Mutations in an antibody Fv modelled against ClpX

The target was the ATP-dependent Clp protease ATP-binding subunit ClpX from Bacteroidota.

Target sequence: MPVLTYLHPLDRKALRTILTEPKNALVKQYHKLFDLDGVKLKIEDEVLDYIVDTSIEYKLGARGLRSICEAIMVDAMYETPSQAKKSLVIKLDYAKKKIDKFTGILAASA

Starting Fv, with VH and VL each numbered sequentially: VH: DVQLQESGPSLVKPSQTLSLTCSVTGDPDKVYSASWIRKFPGNRLEYMGYVTYSGITDYNPSLKSRISITRDTSKNQYYLDLNSVTTEDTATYYCANFLLEYWGQGTLVTVSA VL: DIVLTQSPATLSVTPGNSVSLSCRASQSVGINLHWYQQKSHESPRLLIKAASNRESGIPSRFSGSGSGTDFTLSINSVETEDFGMYFCQQSLQMPLTFGGGTKLEIK

Folding the sequences together gives this model.
């Protein structure tokens, strides 16, 4: 019975739901943050799946969702001209690029 | 403990598709995504790509037009297809989890007429 | 692609002595550098992740250091089971790349 780390990958569906469904879900928080800058945020479903997959692979569980989201969204907010753009779509290629920059930090946290 | 095992043909003719299977046993809940890596004669390692549990893939650009990595989560199996092989594809092929922590034993595939 | 250059290609050592293996990246990889051991007829084994973090079950005589472009794997008091190939690997960007390896052999 060698389960000493509780952050188990079997919770994938729960993590996916936690990311989007509660009133204070991370995705909802980012929608509100971009709305404050006049930007309508859209996150492709594949990106949400990749965020969850990454959290599981690095054994970070629900806590990892926030860190991984930050790796993507802080840069997206910084790189988006607030005046020139009224919508932004976060696509998988962009998300992968941002997460790859933090692989060392994610590995050290595991 | 988790165990990964590669299986498939050891000899493939040029222009054919190399197809390998990675089977995960022991504690398959520790492998949700898989990577494929190959080792050429002369000890050069090449990362080929990965597939996640959700089916998301990314491939080495040098192989992008020829490679497909897939999975069947109900069987705990991951698959590598490499099309249009040449003798340059002769190598030992390994599967591993996404973080390259757990590796299979490797299978030698020779491409020869 | 990020090129990882390992030196020396071969390192002969008497058991009990200490050695250092070098890995140099063609551009900064931060701490996204990992070390593997591969013995004859075996699969690669992760030793060190994120430049300096020893993987669970790896003996304390193994240590890693460095960041950016220059990395070192140190083995204090080499034991007979340590002989084999050592590879570094970067995880900063796709394609992930490996160094050419250092062969550690008995003198």
């Amino acid at each position: 019975m060698p389960v000493l780390t509780y952050l188990h990958p079997l919770d994938r569906k729960a993590l996916r739901t936690i990311l989007t469904e509660p009133k204070n879900a991370l995705v909802k928080q980012y929608h509100k943050l971009f709305d404050l800058d006049g930007v309508k945020l859209k996150i492709e479903d594949e990106v949400l799946d990749y965020i969850v997959d990454t959290s599981i692979e690095y054994k970070l569980g629900a806590r990892g969702l926030r860190s991984i989201c930050e790796a993507i969204m802080v840069d997206a907010m910084y790189e988006t001209p607030s005046q020139a753009k009224k919508s932004l779509v976060i696509k998988l290629d962009y998300a992968k690029k941002k997460i790859d920059k933090f692989t060392g930090i994610l590995a050290a946290s595991a | 403990d988790v165990q990964l095992q590669e299986s498939g043909p050891s000899l493939v003719k040029p222009s054919q598709t190399l197809s390998l299977t990675c089977s995960v046993t022991g504690d398959p809940d520790k492998v949700y995504s898989a990577s494929w890596i190959r080792k050429f004669p002369g000890n050069r390692l090449e990362y080929m790509g990965y597939v996640t549990y959700s089916g998301i893939t990314d491939y080495n650009p040098s192989l992008k037009s020829r490679i497909s990595i897939t999975r069947d989560t109900s069987k705990n199996q991951y698959y590598l297809d490499l099309n249009s092989v040449t003798t340059e594809d002769t190598a030992t092929y390994y599967c591993a989890n996404f973080l390259l922590e757990y590796w299979g034993q490797g299978t030698l595939v020779t491409v020869s007429a | 692609d990020i090129v990882l250059t390992q030196s020396p290609a071969t390192l002969s050592v008497t058991p009990g002595n200490s050695v250092s293996l070098s890995c140099r990246a063609s551009q900064s990889v931060g701490i996204n550098l990992h070390w593997y051991q591969q013995k004859s007829h075996e699969s690669p084994r992760l030793l060190i992740k994120a430049a300096s973090n020893r993987e669970s079950g790896i003996p304390s005589r193994f240590s890693g250091s460095g960041s950016g472009t220059d990395f070192t794997l140190s083995i204090n008091s080499v034991e007979t089971e340590d002989f084999g190939m050592y590879f570094c690997q970067q995880s900063l960007q796709m394609p992930l790349t490996f160094g050419g390896g250092t062969k550690l052999e008995i003198k």

Every structure and effect described here came from a computer prediction of the interface, and none was measured.

1. We begin with VH D58M, which lowered predicted affinity relative to the starting design, our first template. Asp58, in CDR-H2, had formed a salt bridge with Lys96 on a target helix. Methionine has no charge to offer that lysine, and the model could no longer place the antibody with confidence. The lost charge pair was the likely cause, and Asp58 stayed.

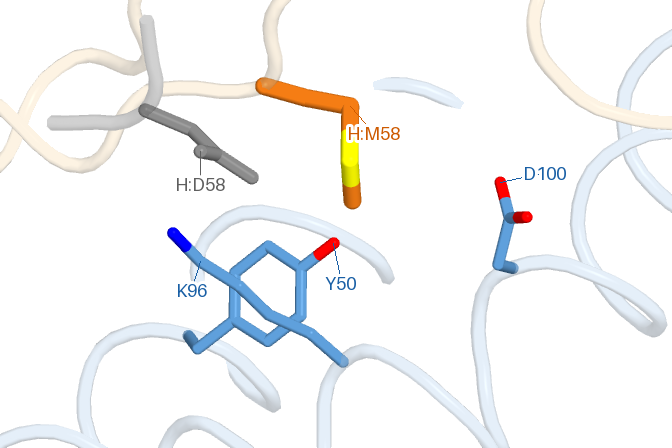
VH D58M near target Tyr50, Lys96 and Asp100, with the old side chain in gray, the new one in orange and target residues in blue. Here and below, any dashes link polar atoms that lie close in one sampled model; the text goes by what most predictions agree on, which may be fewer bonds.

2. VH Y53R, in the same loop, was predicted to be severely damaging. The ring of Tyr53 had rested against target Arg12, and the variant had no reliable binding mode. An aromatic face is a good partner for an arginine, whereas a second arginine brings like charges together, which probably explains the loss.

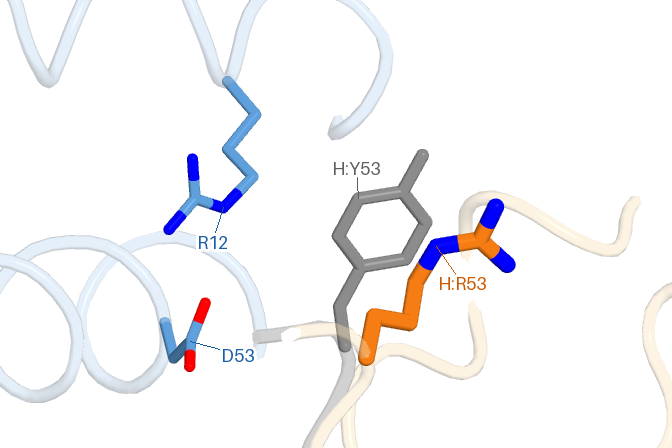
VH Y53R laid onto the template's pose, beside target Arg12 and Asp53.

3. The CDR-H1 pair VH D29V and S33T scored below the template. Asp29 had made no consistent contact, but Ser33 had lain against target Glu57 and hydrogen-bonded to it through both backbone and side chain. Threonine keeps the hydroxyl and adds a methyl group that may have crowded this spot. The variant's placement was uncertain, however, and the two mutations could not be judged separately.

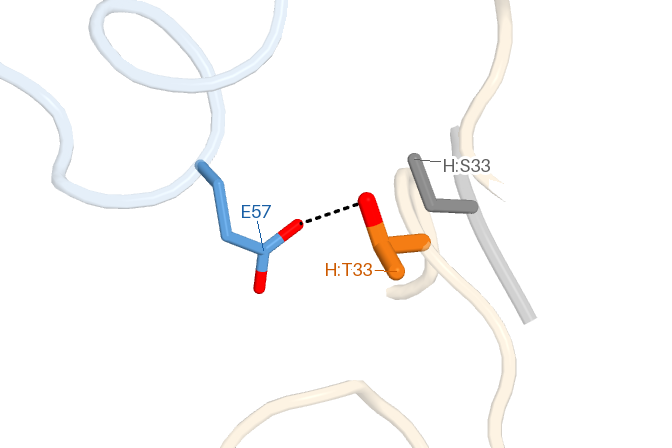
VH S33T beside target Glu57.

4. With VL L92T, predicted binding was improved. This CDR-L3 position only grazed target Asp100 and Lys101, as leucine or as threonine, and the changes appeared elsewhere. VL Asn32 gained hydrogen bonds to the backbone of those same target residues, while VH Ser33 lost its backbone bond and its packing with Glu57, keeping the side-chain bond. The smaller residue may have let CDR-L1 settle closer to the target helix. This variant became the template.

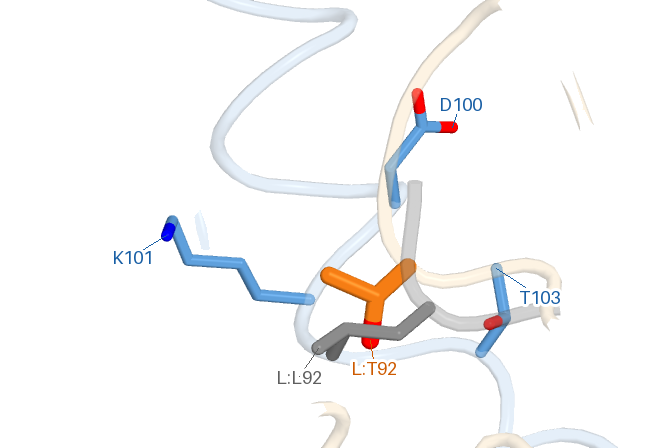
VL L92T with target Asp100, Lys101 and Thr103.

5. Predicted affinity fell steeply with VH Y50S. The antibody's Tyr50, in CDR-H2, had made only glancing contact with the target's Tyr50 and Lys96, yet with serine there the model found no convincing complex. So light a contact hardly accounts for the loss. The large side chain may instead have supported the surrounding binding loops.

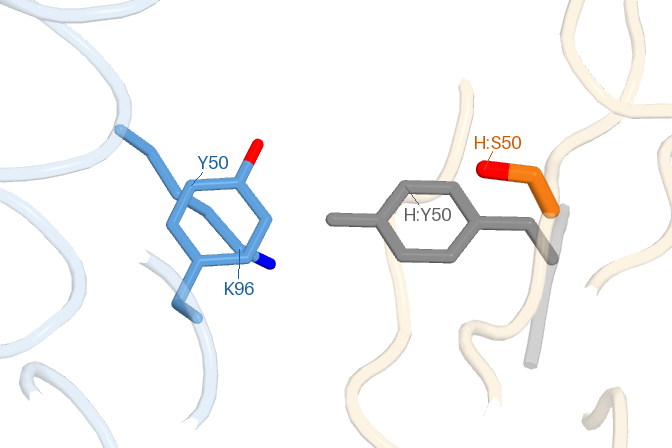
VH Y50S near target Tyr50 and Lys96.

6. Combining VH L99D with VL N53V left the antibody much less likely to bind, by the model. Leu99, in CDR-H3, had packed against target Tyr58, while Asn53, in CDR-L2, had no lasting contact. No dependable pose emerged. Aspartate would remove a hydrophobic partner from the tyrosine and put negative charge near target Glu57, making it the more obvious suspect, though this variant did not isolate it.

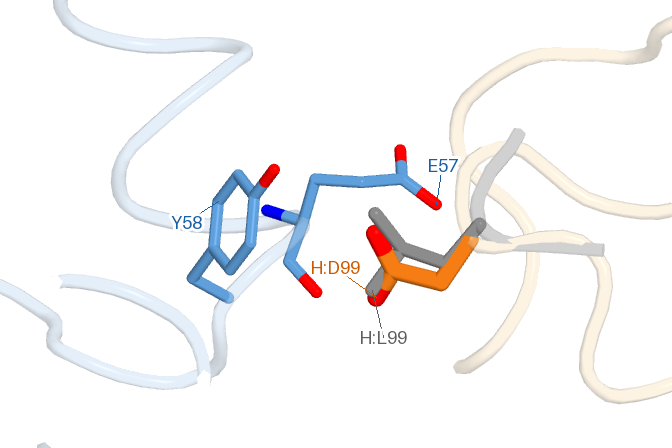
VH L99D superimposed on the template's pose, with target Glu57 and Tyr58.

7. VH K30S reduced predicted binding. Neither lysine nor serine at this CDR-H1 position held a contact with the target, and VH Ser33 even regained its backbone hydrogen bond to Glu57. The contacts therefore did not explain the result. The template kept its lysine.

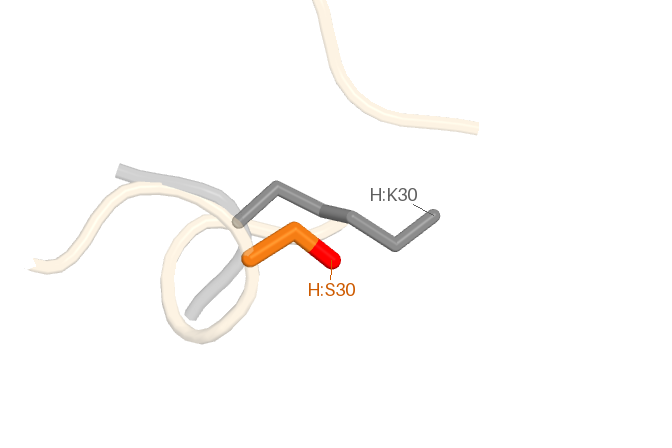
VH K30S, with no target residue close enough to be drawn.

8. VL N32K scored far below the template. From CDR-L1, Asn32 had hydrogen-bonded to the backbone of target Asp100, Lys101 and Gly104, and also to Thr103. A compact amide can both donate and accept hydrogen bonds at close range. Lysine is longer, charged and only a donor, so it probably could not reproduce that network, and the model lost confidence in the pose.

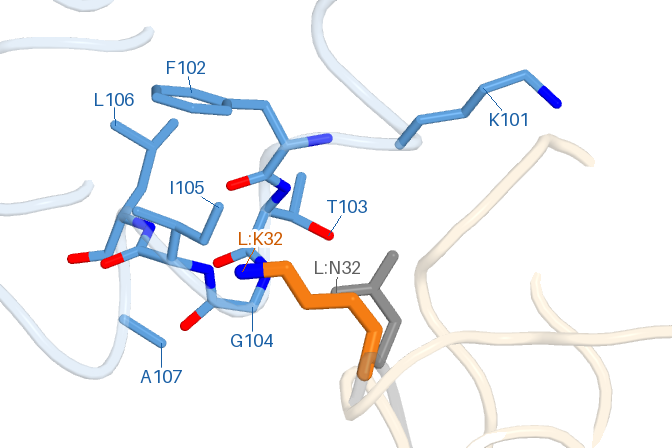
VL N32K overlaid on the template's pose, along target residues Lys101 to Ala107.

9. For VH S54T together with VL N32L, the fall in predicted affinity was large. Ser54, in CDR-H2, had hydrogen-bonded to target Arg12 and Asp53, engaging the latter through its backbone as well. Threonine adds a branch to that polar site, and leucine, though close to asparagine in shape, cannot make the side-chain hydrogen bonds of VL Asn32. The complex was not confidently placed, and either mutation, or both, could have been responsible.

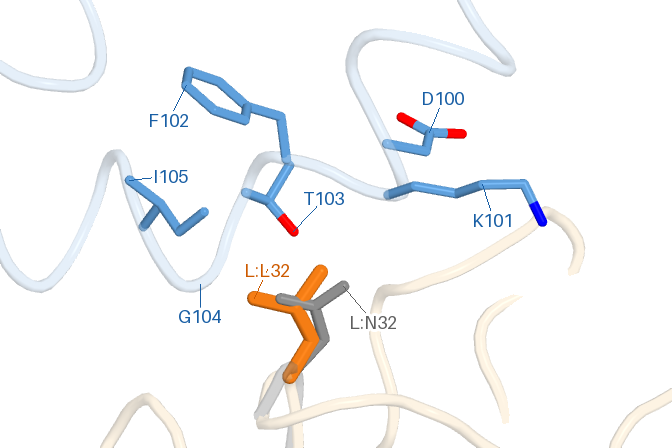
VL N32L set onto the template's pose, along target residues Asp100 to Ile105.

10. VH S33G, made alone, sharply reduced predicted binding. In the template, the Ser33 hydroxyl was hydrogen-bonded to target Glu57. Glycine removes that hydroxyl and makes the loop more flexible, and the variant had no well-defined position on the target. With no second mutation involved, this showed that the serine mattered to the prediction, plausibly as a small donor to the carboxylate.

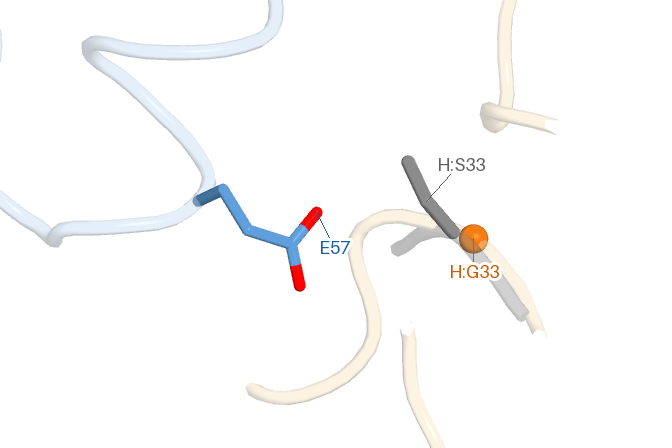
VH S33G mapped onto the template's pose, next to target Glu57.

11. VH Y50F, which removed only a hydroxyl, was predicted to be strongly damaging. Here the model did give a pose. Phe50 packed against the target's Tyr50, as did VH Thr52, while VH Asp58 packed against Lys96 and VH Ser33 recovered its backbone bond to Glu57. Across the interface, though, VL Ile31 lost its packing on Gly104, and VL Asn32 lost its bonds to the backbone of Asp100 and Lys101. Closer VH contact seemed to come at the expense of VL. Taken with the serine variant, this suggested that the position needed the whole tyrosine, ring and hydroxyl together.

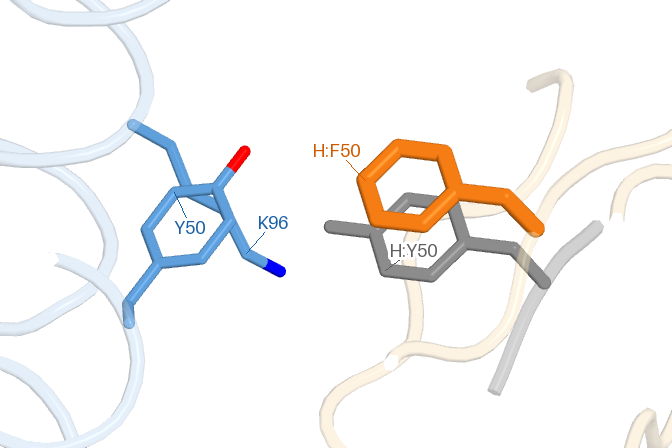
VH Y50F with target Tyr50 and Lys96.

12. The VH I56T variant was far less likely to bind, by the model. The antibody's Ile56, in CDR-H2, had lain against Asp49 and Tyr50 on a target helix. Threonine is similarly branched but smaller and more polar, so it would cover the tyrosine less well. No trustworthy pose remained, consistent with a need for hydrophobic bulk here.

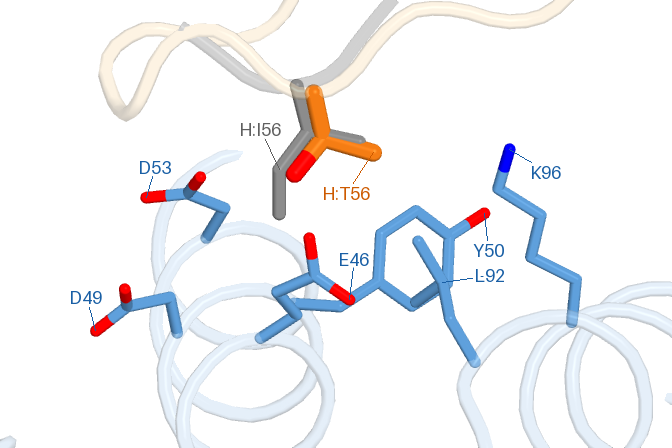
VH I56T among target Glu46, Asp49, Tyr50, Asp53, Leu92 and Lys96.

13. VH L99D returned, now paired with VL I31F, and predicted affinity dropped a long way. In the template, VH Leu99 had packed on target Tyr58, and VL Ile31, in CDR-L1, on Gly104. A glycine lets a side chain approach the helix closely, and a phenyl ring may have been too large for that fit. The model could not settle on a complex. Both variants carrying L99D had fared badly, which added to the suspicion of aspartate without establishing its effect alone.

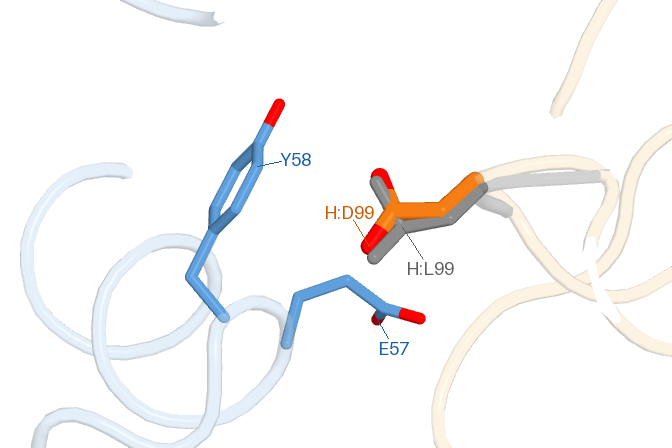
VH L99D, from the variant with VL I31F, laid onto the template's pose by target Glu57 and Tyr58.

14. VH D29N with VH S33E greatly reduced predicted binding. Asp29 had only brushed Leu7 in a target loop, whereas Ser33 had supplied the hydrogen bond to Glu57. Glutamate there would replace a small donor with a longer acid facing another acid. That was a plausible reason for the uncertain pose, although D29N may have contributed. Threonine, glycine and glutamate at position 33 had now all appeared in variants that scored lower.

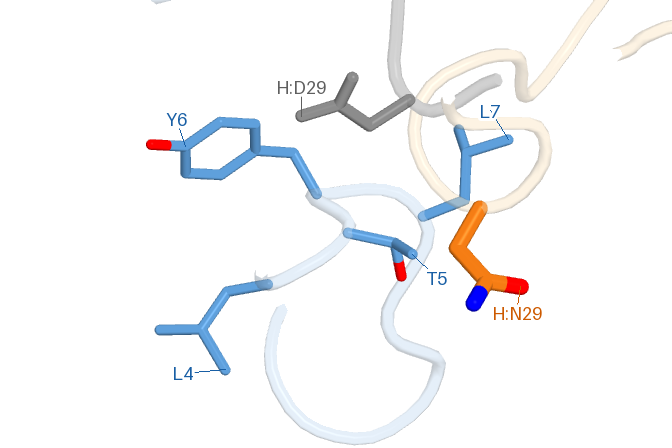
VH D29N superimposed on the template's pose, near target Leu4, Thr5, Tyr6 and Leu7.

15. With VL L96K, predicted affinity rose sharply. Neither leucine nor lysine at this CDR-L3 position kept a contact with the target, so direct contacts offered no explanation. This part of the loop usually lies where VH meets VL, and the lysine might have altered how the domains sat together, but that is conjecture. The variant became the template, carrying L92T with it.

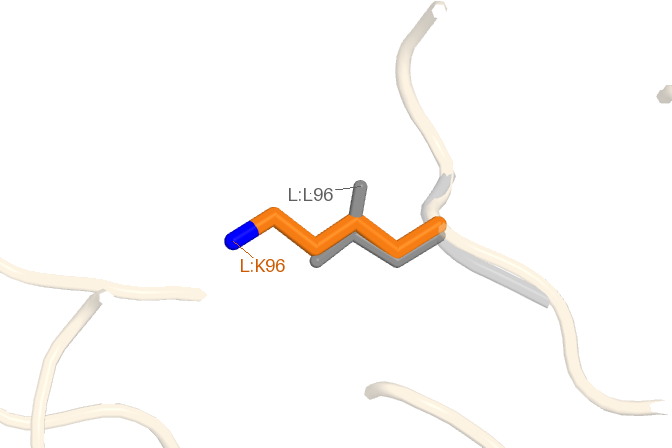
VL L96K, with no target residue within drawing range.

16. VL N32D and VL S91E together scored well below the new template, by a large margin. Asn32 had been bonded to the backbone of target Asp100, Lys101 and Gly104, while Ser91, in CDR-L3, lightly touched Asp100 and Thr103. Aspartate cannot donate hydrogen bonds to backbone carbonyls, and both mutations brought negative charge toward Asp100. Either could have contributed to the lack of a credible pose. Like lysine and leucine before it, aspartate lacked the amide at position 32.

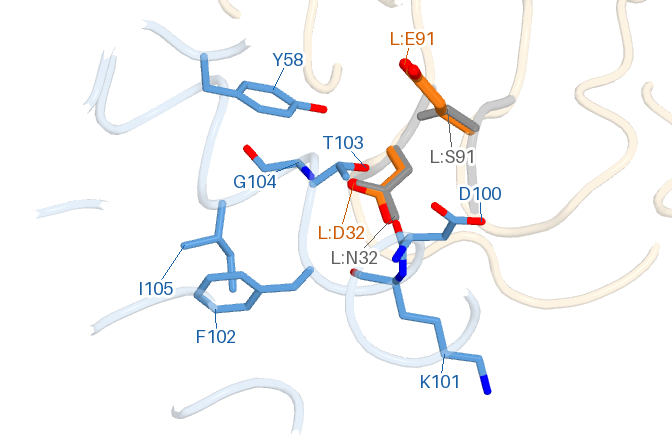
VL N32D and S91E overlaid on the template's pose, with target Tyr58 and residues Asp100 to Ile105.

17. VH Y32M with VH T52L was predicted to be advantageous. In CDR-H1, Tyr32 had packed on the target's Ile56, whereas methionine only skimmed Arg12 and Glu57. In CDR-H2, Leu52 kept the packing of Thr52 against target Tyr50 and Asp53 but gave up its hydrogen bond to Asp53. VH Leu99 also lost its packing against Glu57. Leucine may have covered the target tyrosine better, but the contacts did not clearly explain the gain, and neither mutation could be credited alone. Both were kept.

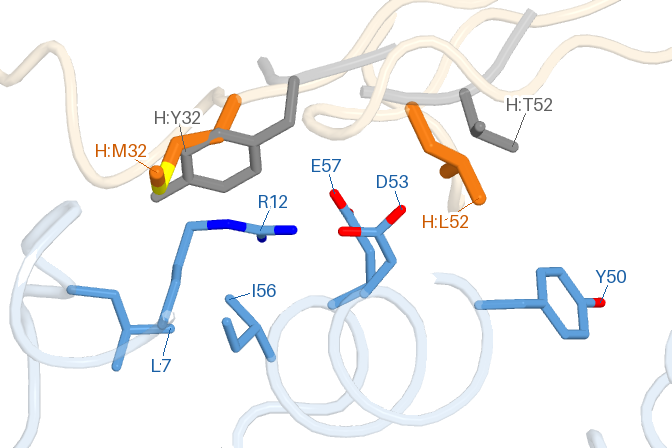
VH Y32M and T52L with target Leu7, Arg12, Tyr50, Asp53, Ile56 and Glu57.

That variant was the best design overall. It carried VH Y32M and T52L with VL L92T and L96K, scored far above the starting antibody, and had a confidently predicted interface.

Final sequence: VH: DVQLQESGPSLVKPSQTLSLTCSVTGDPDKVMSASWIRKFPGNRLEYMGYVLYSGITDYNPSLKSRISITRDTSKNQYYLDLNSVTTEDTATYYCANFLLEYWGQGTLVTVSA VL: DIVLTQSPATLSVTPGNSVSLSCRASQSVGINLHWYQQKSHESPRLLIKAASNRESGIPSRFSGSGSGTDFTLSINSVETEDFGMYFCQQSTQMPKTFGGGTKLEIK

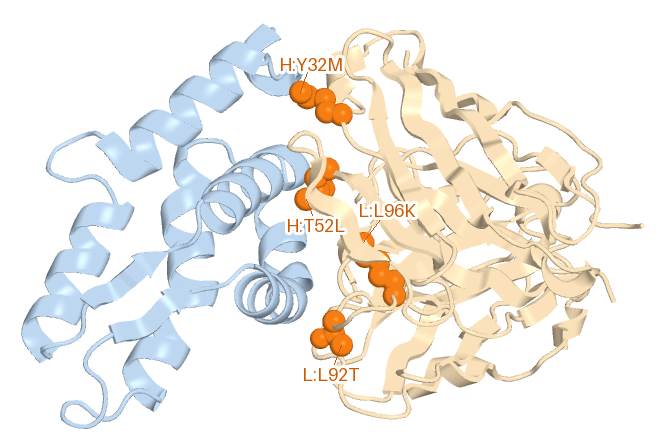
The whole final complex, with the target in pale blue, the antibody in pale orange and the side chains that differ from the start as orange spheres.

So what did this target want? On the VH side, the predictions favored a side chain matched to each exposed group: aromatic Tyr53 against target Arg12, acidic Asp58 opposite Lys96, and small Ser33 donating to Glu57. They also favored hydrophobic VH Ile56 against target Asp49, Tyr50 and Leu92, and a complete tyrosine at VH position 50. With weaker evidence from paired mutations, they supported VH Leu52 over target Tyr50, Ser54 at Asp53 and Leu99 against Tyr58. VH Phe98 packed on Glu57 and VH Glu101 formed a salt bridge with Lys59, but neither was varied.

On the VL side, the predictions favored the amide of Asn32 against the target backbone from Asp100 to Gly104, in a design where Ile31 and Ala50 packed on Gly104 and Ser91 bonded to Thr103. They also preferred VL Thr92, VL Lys96 and VH Lys30, despite little or no direct contact. They argued against positive charge facing Arg12, against stripping the polar groups that met Lys96, Glu57 and the target backbone, and against shrinking the hydrophobic cover on target Tyr50. More tentatively, they disfavored new acids near Glu57 or Asp100.